Student: The target is the SUKH-3 immunity protein of a toxin-antitoxin system from Actinomycetes.

Target sequence: MPAEDRRVSTLRWDDVRDLFDADVVGALPDGWVEGGVTVDDWQTVLDLVRTGPWRVDGDAFPTAAGLAARLADPEAESPPPIRVEVAPAAWVHLWFFMPTAIDFDLDARAFRGQEELDGLCDFLRAVGRALGRSVWVGAEGSTDDRMYGYDVTLDGMVRRAEPAPWW

Starting minibinder: MVKSIETLSYEELKEVLRKARERLPAYRNMTDEDIEKNAGDFYKYARGKGIKLSEEEIRLMRKLYLKVAYR

A model of the two together, with the target as the first chain:
Amino acid sequence: MPAEDRRVSTLRWDDVRDLFDADVVGALPDGWVEGGVTVDDWQTVLDLVRTGPWRVDGDAFPTAAGLAARLADPEAESPPPIRVEVAPAAWVHLWFFMPTAIDFDLDARAFRGQEELDGLCDFLRAVGRALGRSVWVGAEGSTDDRMYGYDVTLDGMVRRAEPAPWW
Amino acid sequence: MVKSIETLSYEELKEVLRKARERLPAYRNMTDEDIEKNAGDFYKYARGKGIKLSEEEIRLMRKLYLKVAYR
Repeated sequence: MPAEDRRVSTLRWDDVRDLFDADVVGALPDGWVEGGVTVDDWQTVLDLVRTGPWRVDGDAFPTAAGLAARLADPEAESPPPIRVEVAPAAWVHLWFFMPTAIDFDLDARAFRGQEELDGLCDFLRAVGRALGRSVWVGAEGSTDDRMYGYDVTLDGMVRRAEPAPWW
Repeated sequence: MVKSIETLSYEELKEVLRKARERLPAYRNMTDEDIEKNAGDFYKYARGKGIKLSEEEIRLMRKLYLKVAYR
């Protein structure tokens, strides 16, 4: 059977464990939704996280409209991130930098095997499917140099074939 | 309770970028000249002093600041 038999594509830990080395990629690698997003896109992600299968911290989710208004006000305090437990003791942090971008990060050190990676991949796929967009992860501080993620055109997980120059 | 990056002084903005260089692999090679330019550009932007930044440039500065401030 050809590669298409892997219809629910996922990354294998033994193939990507180097991309979770905090000394190489940073302790908190960054993820993002590809392209600009709308208020409706933000509301979709906030609803997905609030009602999804993940444990989240806090009871007070912003509305997307409230978030956009707060981010437009230079005198407003910056909202704290929302923490999403994608696997036991492995968290993704949803950040609120811009109303037109959806950003997150993860603690690379909490991802120690296939179970944590599967949880992360399920989260990336869920967000990507909900928005109809690719969702990428890169080294901490990156904005455009992806290492792996959910590719909406394949409806599956992909990784860069060769290491980035700073690895 | 983290204040908006738009309220930071020029010296505070430089310190954010110095911490980013120290802590973030993607920024390990940022020079002192890069720090002075980027902090200065953002400072002028935030005070309406003839600099415009793209949404991506604003996003990057907010990311660097907040990841430093919340750590």

All structures and changes in binding here are computed, not measured.

The first trial is E6R/K63N/R71K. Does it bind more poorly than the start, as my colleague thinks?

Tutor: Yes, it is predicted to bind far more poorly. In the starting binder, K63 on helix 3 lies against target D30 and F97, forms a salt bridge with D103 and hydrogen-bonds to the S142 backbone. In the binder's loops, R71 rests on target L28 and E6 grazes target P74. The variant cannot be placed reliably. Losing the charge at 63 is a plausible cause, but any of the mutations could contribute.

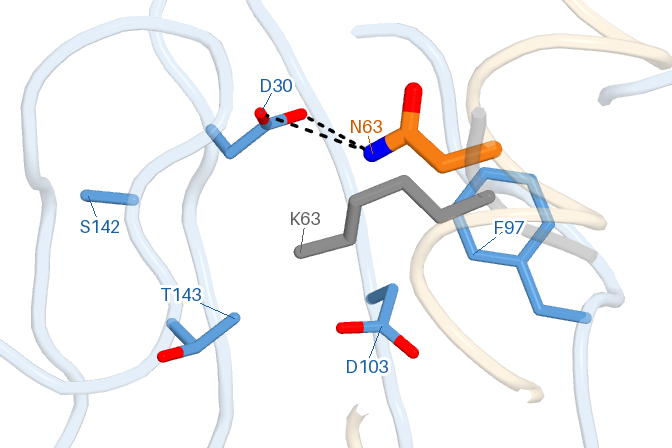
Binder K63N near target D30, F97, D103 and S142, with the old side chain gray, the new one orange and target residues blue. Only one of the repeated predictions is pictured each time, with dashes for its possible hydrogen bonds; some don't hold up in repeat predictions, and the text doesn't count them.

Student: Could M1K/K63L weaken the interaction?

Tutor: Yes, the prediction is much weaker binding. The binder's loop residue M1 touches target E77 beforehand, but the variant has no dependable pose to compare. Leucine at 63 cannot pair with the target's aspartates, which may explain the loss.

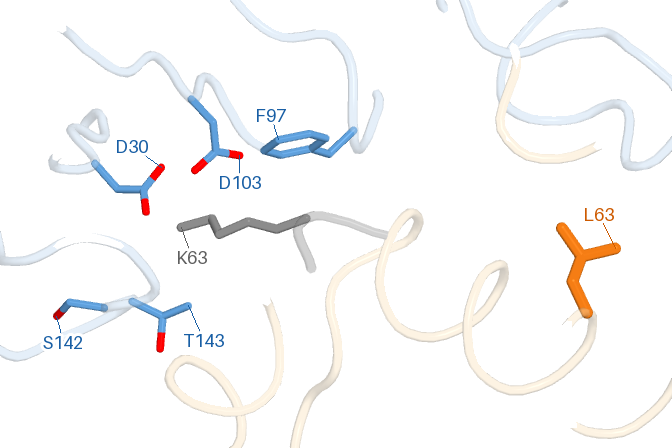
Binder K63L, laid onto the earlier pose, near target D30, F97 and D103.

Student: With S4I/R62Q/L66I, is binding tightened or loosened?

Tutor: Seemingly neither, as modelled, so the start remains the running best. On helix 3, Q62 loses arginine's hydrogen bond to the target's F97 backbone, while I66 keeps leucine's contact with target W95 and F97. Loop residue I4 finds no steady partner. The binder shifts, and its K3 gains hydrogen bonds to the backbone of target D73 and A76, perhaps offsetting the losses.

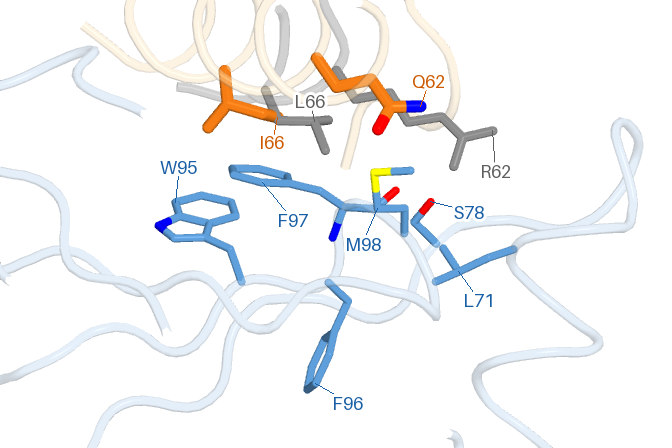
Binder R62Q/L66I near target S78, W95, F97 and M98.

Student: How would you characterise the impact of R62F/K63Q on the bound state?

Tutor: It is predicted to be destabilised. Both new side chains touch target F97, but the salt bridge and backbone hydrogen bonds of the old pair disappear, and the pose shifts. Covering this hydrophobic patch apparently does not replace the polar contacts around it.

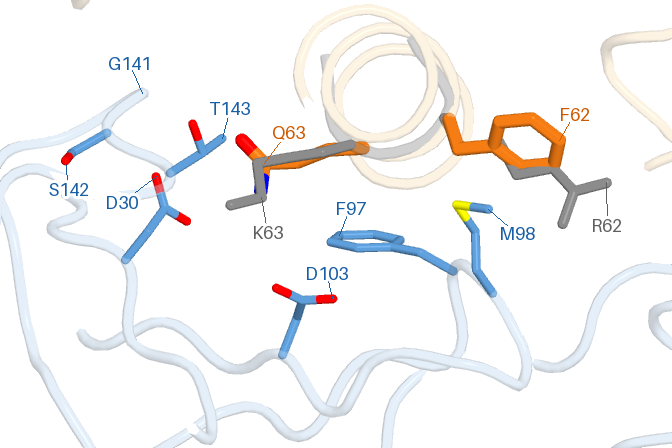
Binder R62F/K63Q near target D30, F97, M98 and D103.

Student: Suppose P25V/K67Y were present. Would this be a poorer binder?

Tutor: Yes, a far poorer one is predicted, with no trustworthy pose. Beforehand, loop residue P25 touches target G26. K67, on helix 3, lies against target W95, bonds to the L28 backbone and pairs with D30, D105 and E140. A bulky, neutral tyrosine probably suits that acidic cluster badly, though P25V may share the blame.

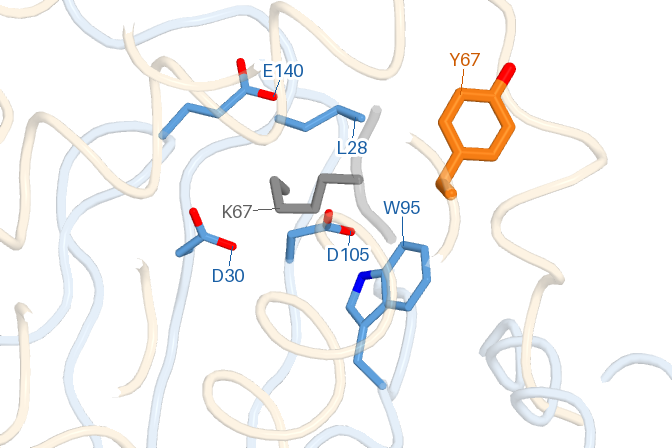
Binder K67Y, laid onto the earlier pose, near target D30, W95, D105 and E140.

Student: My colleague expects I51V/R71H to bind more poorly than the running best. Is that so?

Tutor: No, it is predicted to bind more strongly, and becomes the running best. The binder's last residue trades arginine's contact with target L28 for histidine's with W95, possibly a favorable meeting of rings. Loop position 51 has no steady target contact either way, although an indirect effect remains possible.

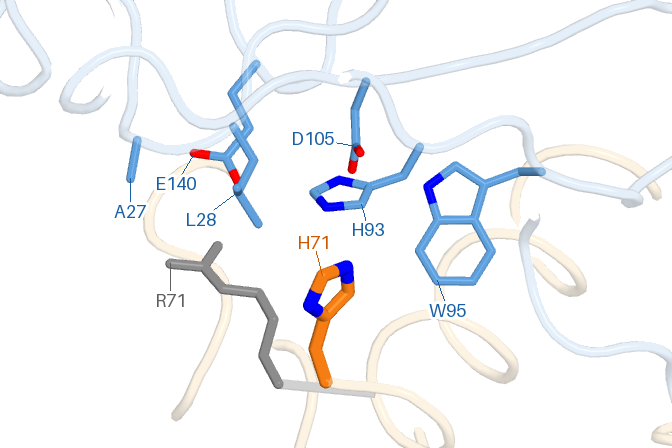
Binder R71H near target L28, H93 and W95.

Student: Could adding A26N/R59S weaken the interaction?

Tutor: Yes, it is expected to weaken it greatly. R59, on helix 3, reaches across target M98 and A101 and forms a salt bridge with D103. The short serine hardly reaches that surface. Loop residue N26 adds a hydrogen bond to the target's E140 backbone, apparently too little to compensate.

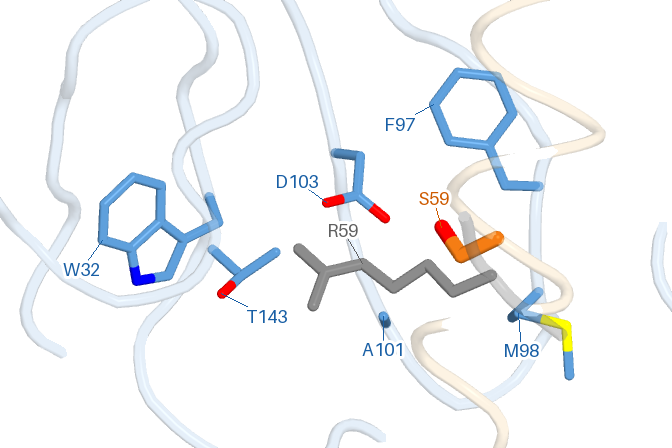
Binder R59S near target M98, A101 and D103.

Student: Does K3E/E55R tighten binding or loosen it?

Tutor: It loosens it, by the look of the prediction. E55, on helix 3, rests on target M98 and hydrogen-bonds to T100; arginine bonds to the T100 backbone but loses the packing. Binder position 3 only brushes the target loop around S78 with either side chain. The lost packing may matter, but neither charge reversal is tested alone.

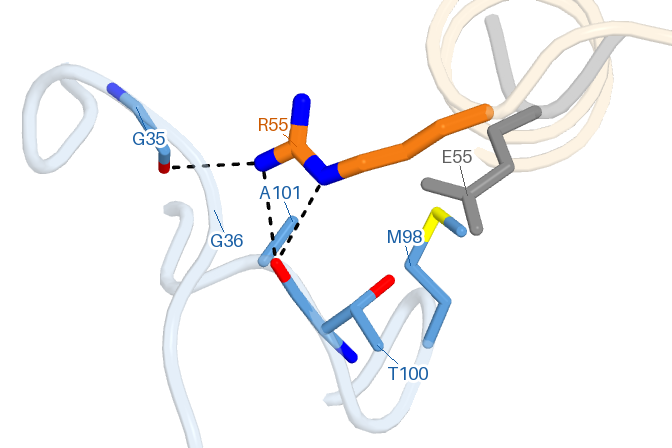
Binder E55R near target M98, T100 and A101.

Student: What does Y27L/K63A do to the bound state?

Tutor: It is strongly destabilised in the prediction, and no reliable pose emerges. In the running best, loop residue Y27 touches target G141, while K63 pairs with target D30 and lies on F97. Alanine has neither lysine's reach nor its charge, which fits the earlier losses with neutral residues at 63.

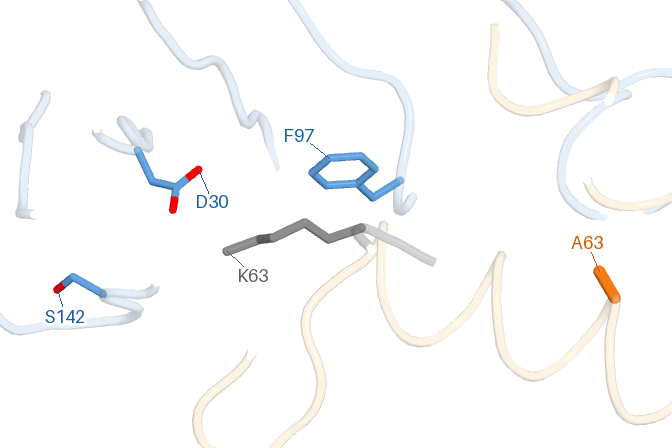
Binder K63A, laid onto the earlier pose, near target D30, F97 and S142.

Student: Would K67Q/Y70F make this a poorer binder?

Tutor: Yes, a much poorer one, as computed. Q67 stays against target W95 and hydrogen-bonds to D105, but lysine's salt bridges to D30 and D105 are gone. Further along helix 3, F70 keeps tyrosine's contacts with target P80, P81 and W95 and adds P79. The missing charge therefore seems the likelier cause.

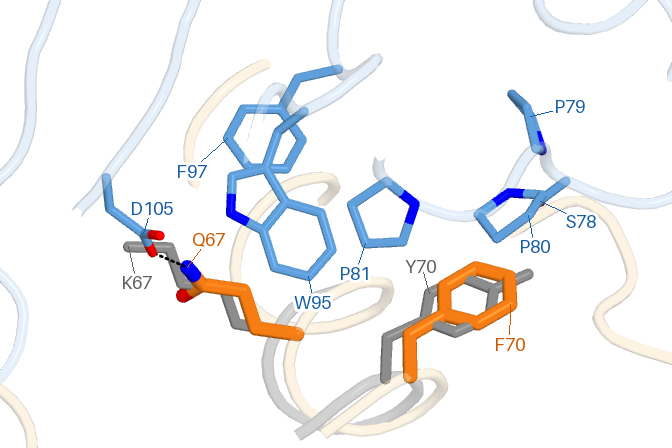
Binder K67Q/Y70F near target P79, P80, P81, W95 and D105.

Student: Is M1K/K63R a weaker binder than the running best, as my colleague suspects?

Tutor: No, it is predicted to be stronger, and both mutations are carried forward. R63 still lies on target F97 and now bridges both D30 and D103, where the running best's lysine pairs only with D30. Arginine's broad charged tip suits such sharing. K1 also sits more fully against target E77. Since M1K fares badly alongside K63L, the residue at 63 looks decisive, though K1 may help.

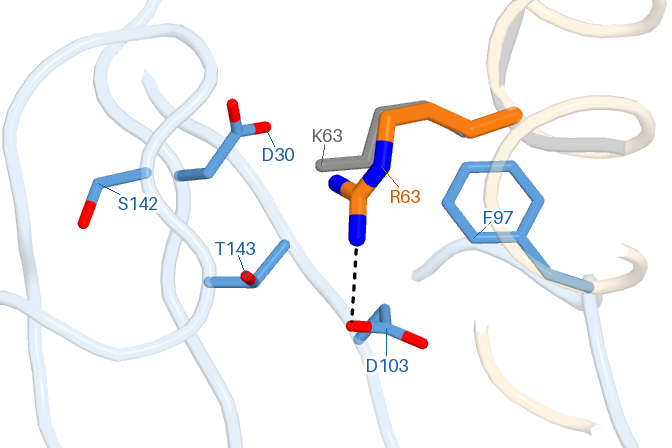
Binder K63R near target D30, F97 and D103.

Student: Might R59N/R62E weaken the interaction?

Tutor: Yes, a large loss is predicted. N59 hydrogen-bonds to target D103 in place of a salt bridge. E62 still touches target F97, but loses arginine's contact with M98 and its bonds to the L71 and F97 backbones. Both mutations also make the helix less positive, probably a drawback against an acidic surface.

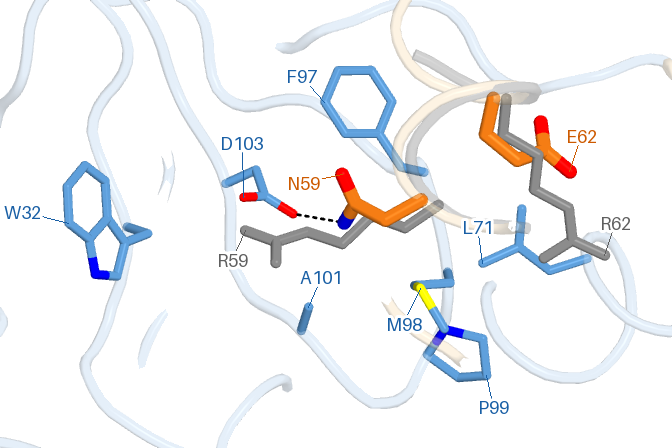
Binder R59N/R62E near target L71, F97, M98 and D103.

Student: With S4I/R59Y, is binding tighter or looser?

Tutor: Much looser, according to the prediction. Y59 lies against target F97 and M98 and hydrogen-bonds to D103, but cannot form the salt bridge. Binder I58 and R62 also lose touch with target M98, while position 4 moves from target P74 to L71 and S78. S4I appears earlier in a trial with little net change, so suspicion falls mainly on R59Y.

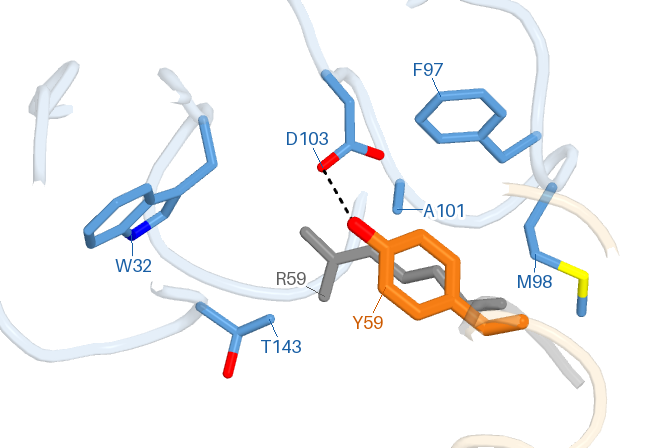
Binder R59Y near target F97, M98, A101 and D103.

Student: How does I5P/P25F/L64I affect the bound state?

Tutor: It is predicted to be stabilised, and this becomes the running best. Where P25 only skims target E140, F25 spreads over D23, V24, V25, G26 and E140. Binder F25 and A26 both gain backbone hydrogen bonds to that glutamate. The ring plausibly fills unused surface. Loop position 5 and helix position 64 make no steady target contact before or after, but could influence the binder's shape.

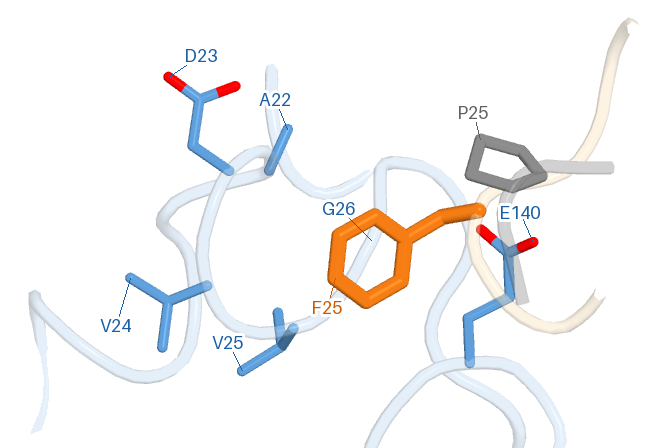
Binder P25F near target D23, V24, V25, G26 and E140.

Student: Suppose V2D/R62Y were added. Would binding suffer?

Tutor: Yes, severely, in the prediction. Loop position 2 keeps its backbone pairing with target S78. Y62 stays on target F97 but loses the backbone hydrogen bond there and the contact with M98. That may contribute, yet the R62Q variant loses the same bond without an overall penalty, so the contacts do not fully explain this drop.

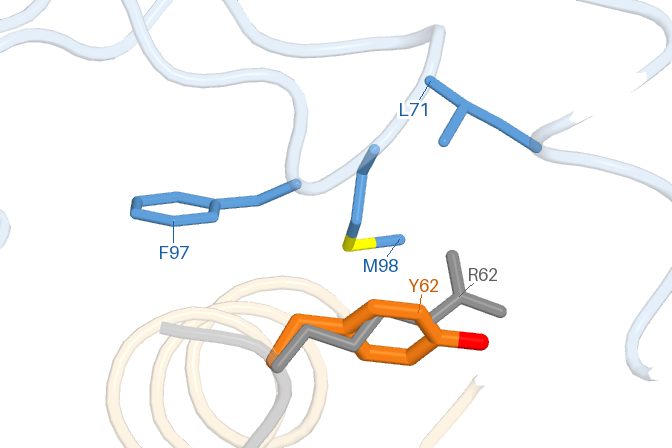
Binder R62Y near target L71, F97 and M98.

Student: My colleague thinks S4R/R63L binds more poorly than the running best. Do you agree?

Tutor: Yes, its predicted binding is far poorer. L63 keeps contact with target F97 but gives up the salt bridges to D30 and D103 and the bonds to the G141 and S142 backbones. R4 exchanges serine's backbone pairing with target P74 for bonds to the backbone of target R70, L71 and D73. These seemingly cannot make up for a neutral residue at 63.

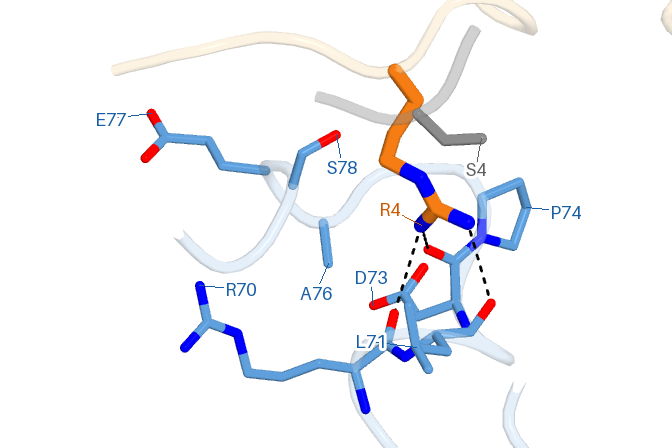
Binder S4R near target R70, L71, D73 and P74.

Student: Could K3H/E55L/R59W weaken the interaction?

Tutor: Yes, weaker binding is expected. H3 swaps a salt bridge with target E75 for hydrogen bonds along that loop. L55 loses hold of target M98 and T100, and W59 keeps target M98 but not A101 or D103. The lost polar contacts probably outweigh the new ones, though no mutation can be singled out.

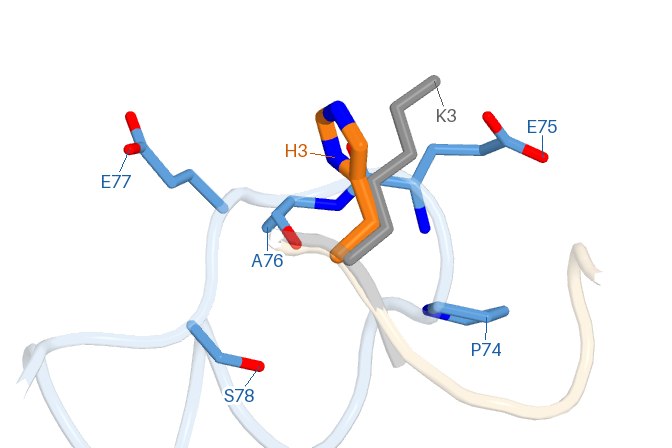
Binder K3H near target E75, A76 and S78.

Student: With R62A/K67I, is binding tightened or loosened?

Tutor: Greatly loosened, as modelled, with no credible pose. Alanine is too short to copy R62's contacts with target F97 and M98, and isoleucine cannot reproduce K67's salt bridges to target D30 and D105. As with tyrosine and glutamine, a neutral residue at 67 is a likely liability.

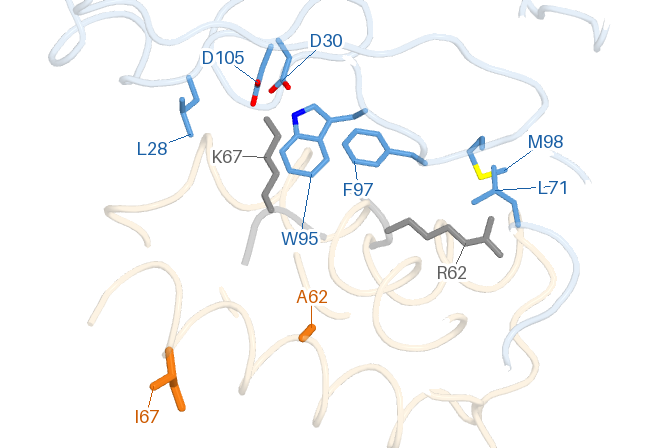
Binder R62A/K67I, laid onto the earlier pose, near target D30, W95, F97, M98 and D105.

Student: Which design is best overall?

Tutor: The one combining I51V/R71H, M1K/K63R and I5P/P25F/L64I. It is predicted to bind far better than the start, and its interface is modelled with confidence.

Final sequence: KVKSPETLSYEELKEVLRKARERLFAYRNMTDEDIEKNAGDFYKYARGKGVKLSEEEIRLMRRIYLKVAYH

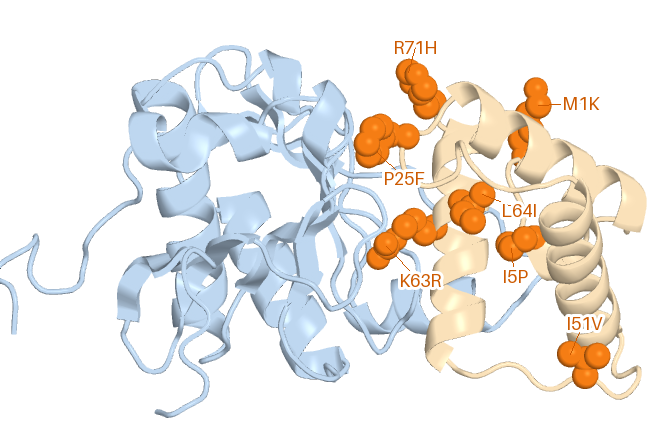
The whole final complex, with the target pale blue, the binder pale orange and side chains that differ from the start as orange spheres.

Student: What does this target want from a binder?

Tutor: The predictions favor a helix with long, positive side chains that lie across the target's W95, F97 and M98 and end at its aspartates. That means arginine at 59 for target D103, arginine at 63 for target D30 and D103, and lysine at 67 for target D30 and D105.

Around these, the favored design has R62 at the target's F97 backbone, E55 at target M98 and T100, aliphatic residues at 58 and 66 on the hydrophobic patch, and an aromatic ring at 70 against target P79 to P81 and W95. Beyond the helix, phenylalanine at 25 covers target D23 to G26, and binder positions 2 and 4 pair through their backbones with target S78 and P74.

Because the mutations come in groups, these individual preferences are inferences. The clearest thing to avoid is a neutral residue at 59, 63 or 67: every such variant is predicted to bind worse, even when it gains contacts elsewhere.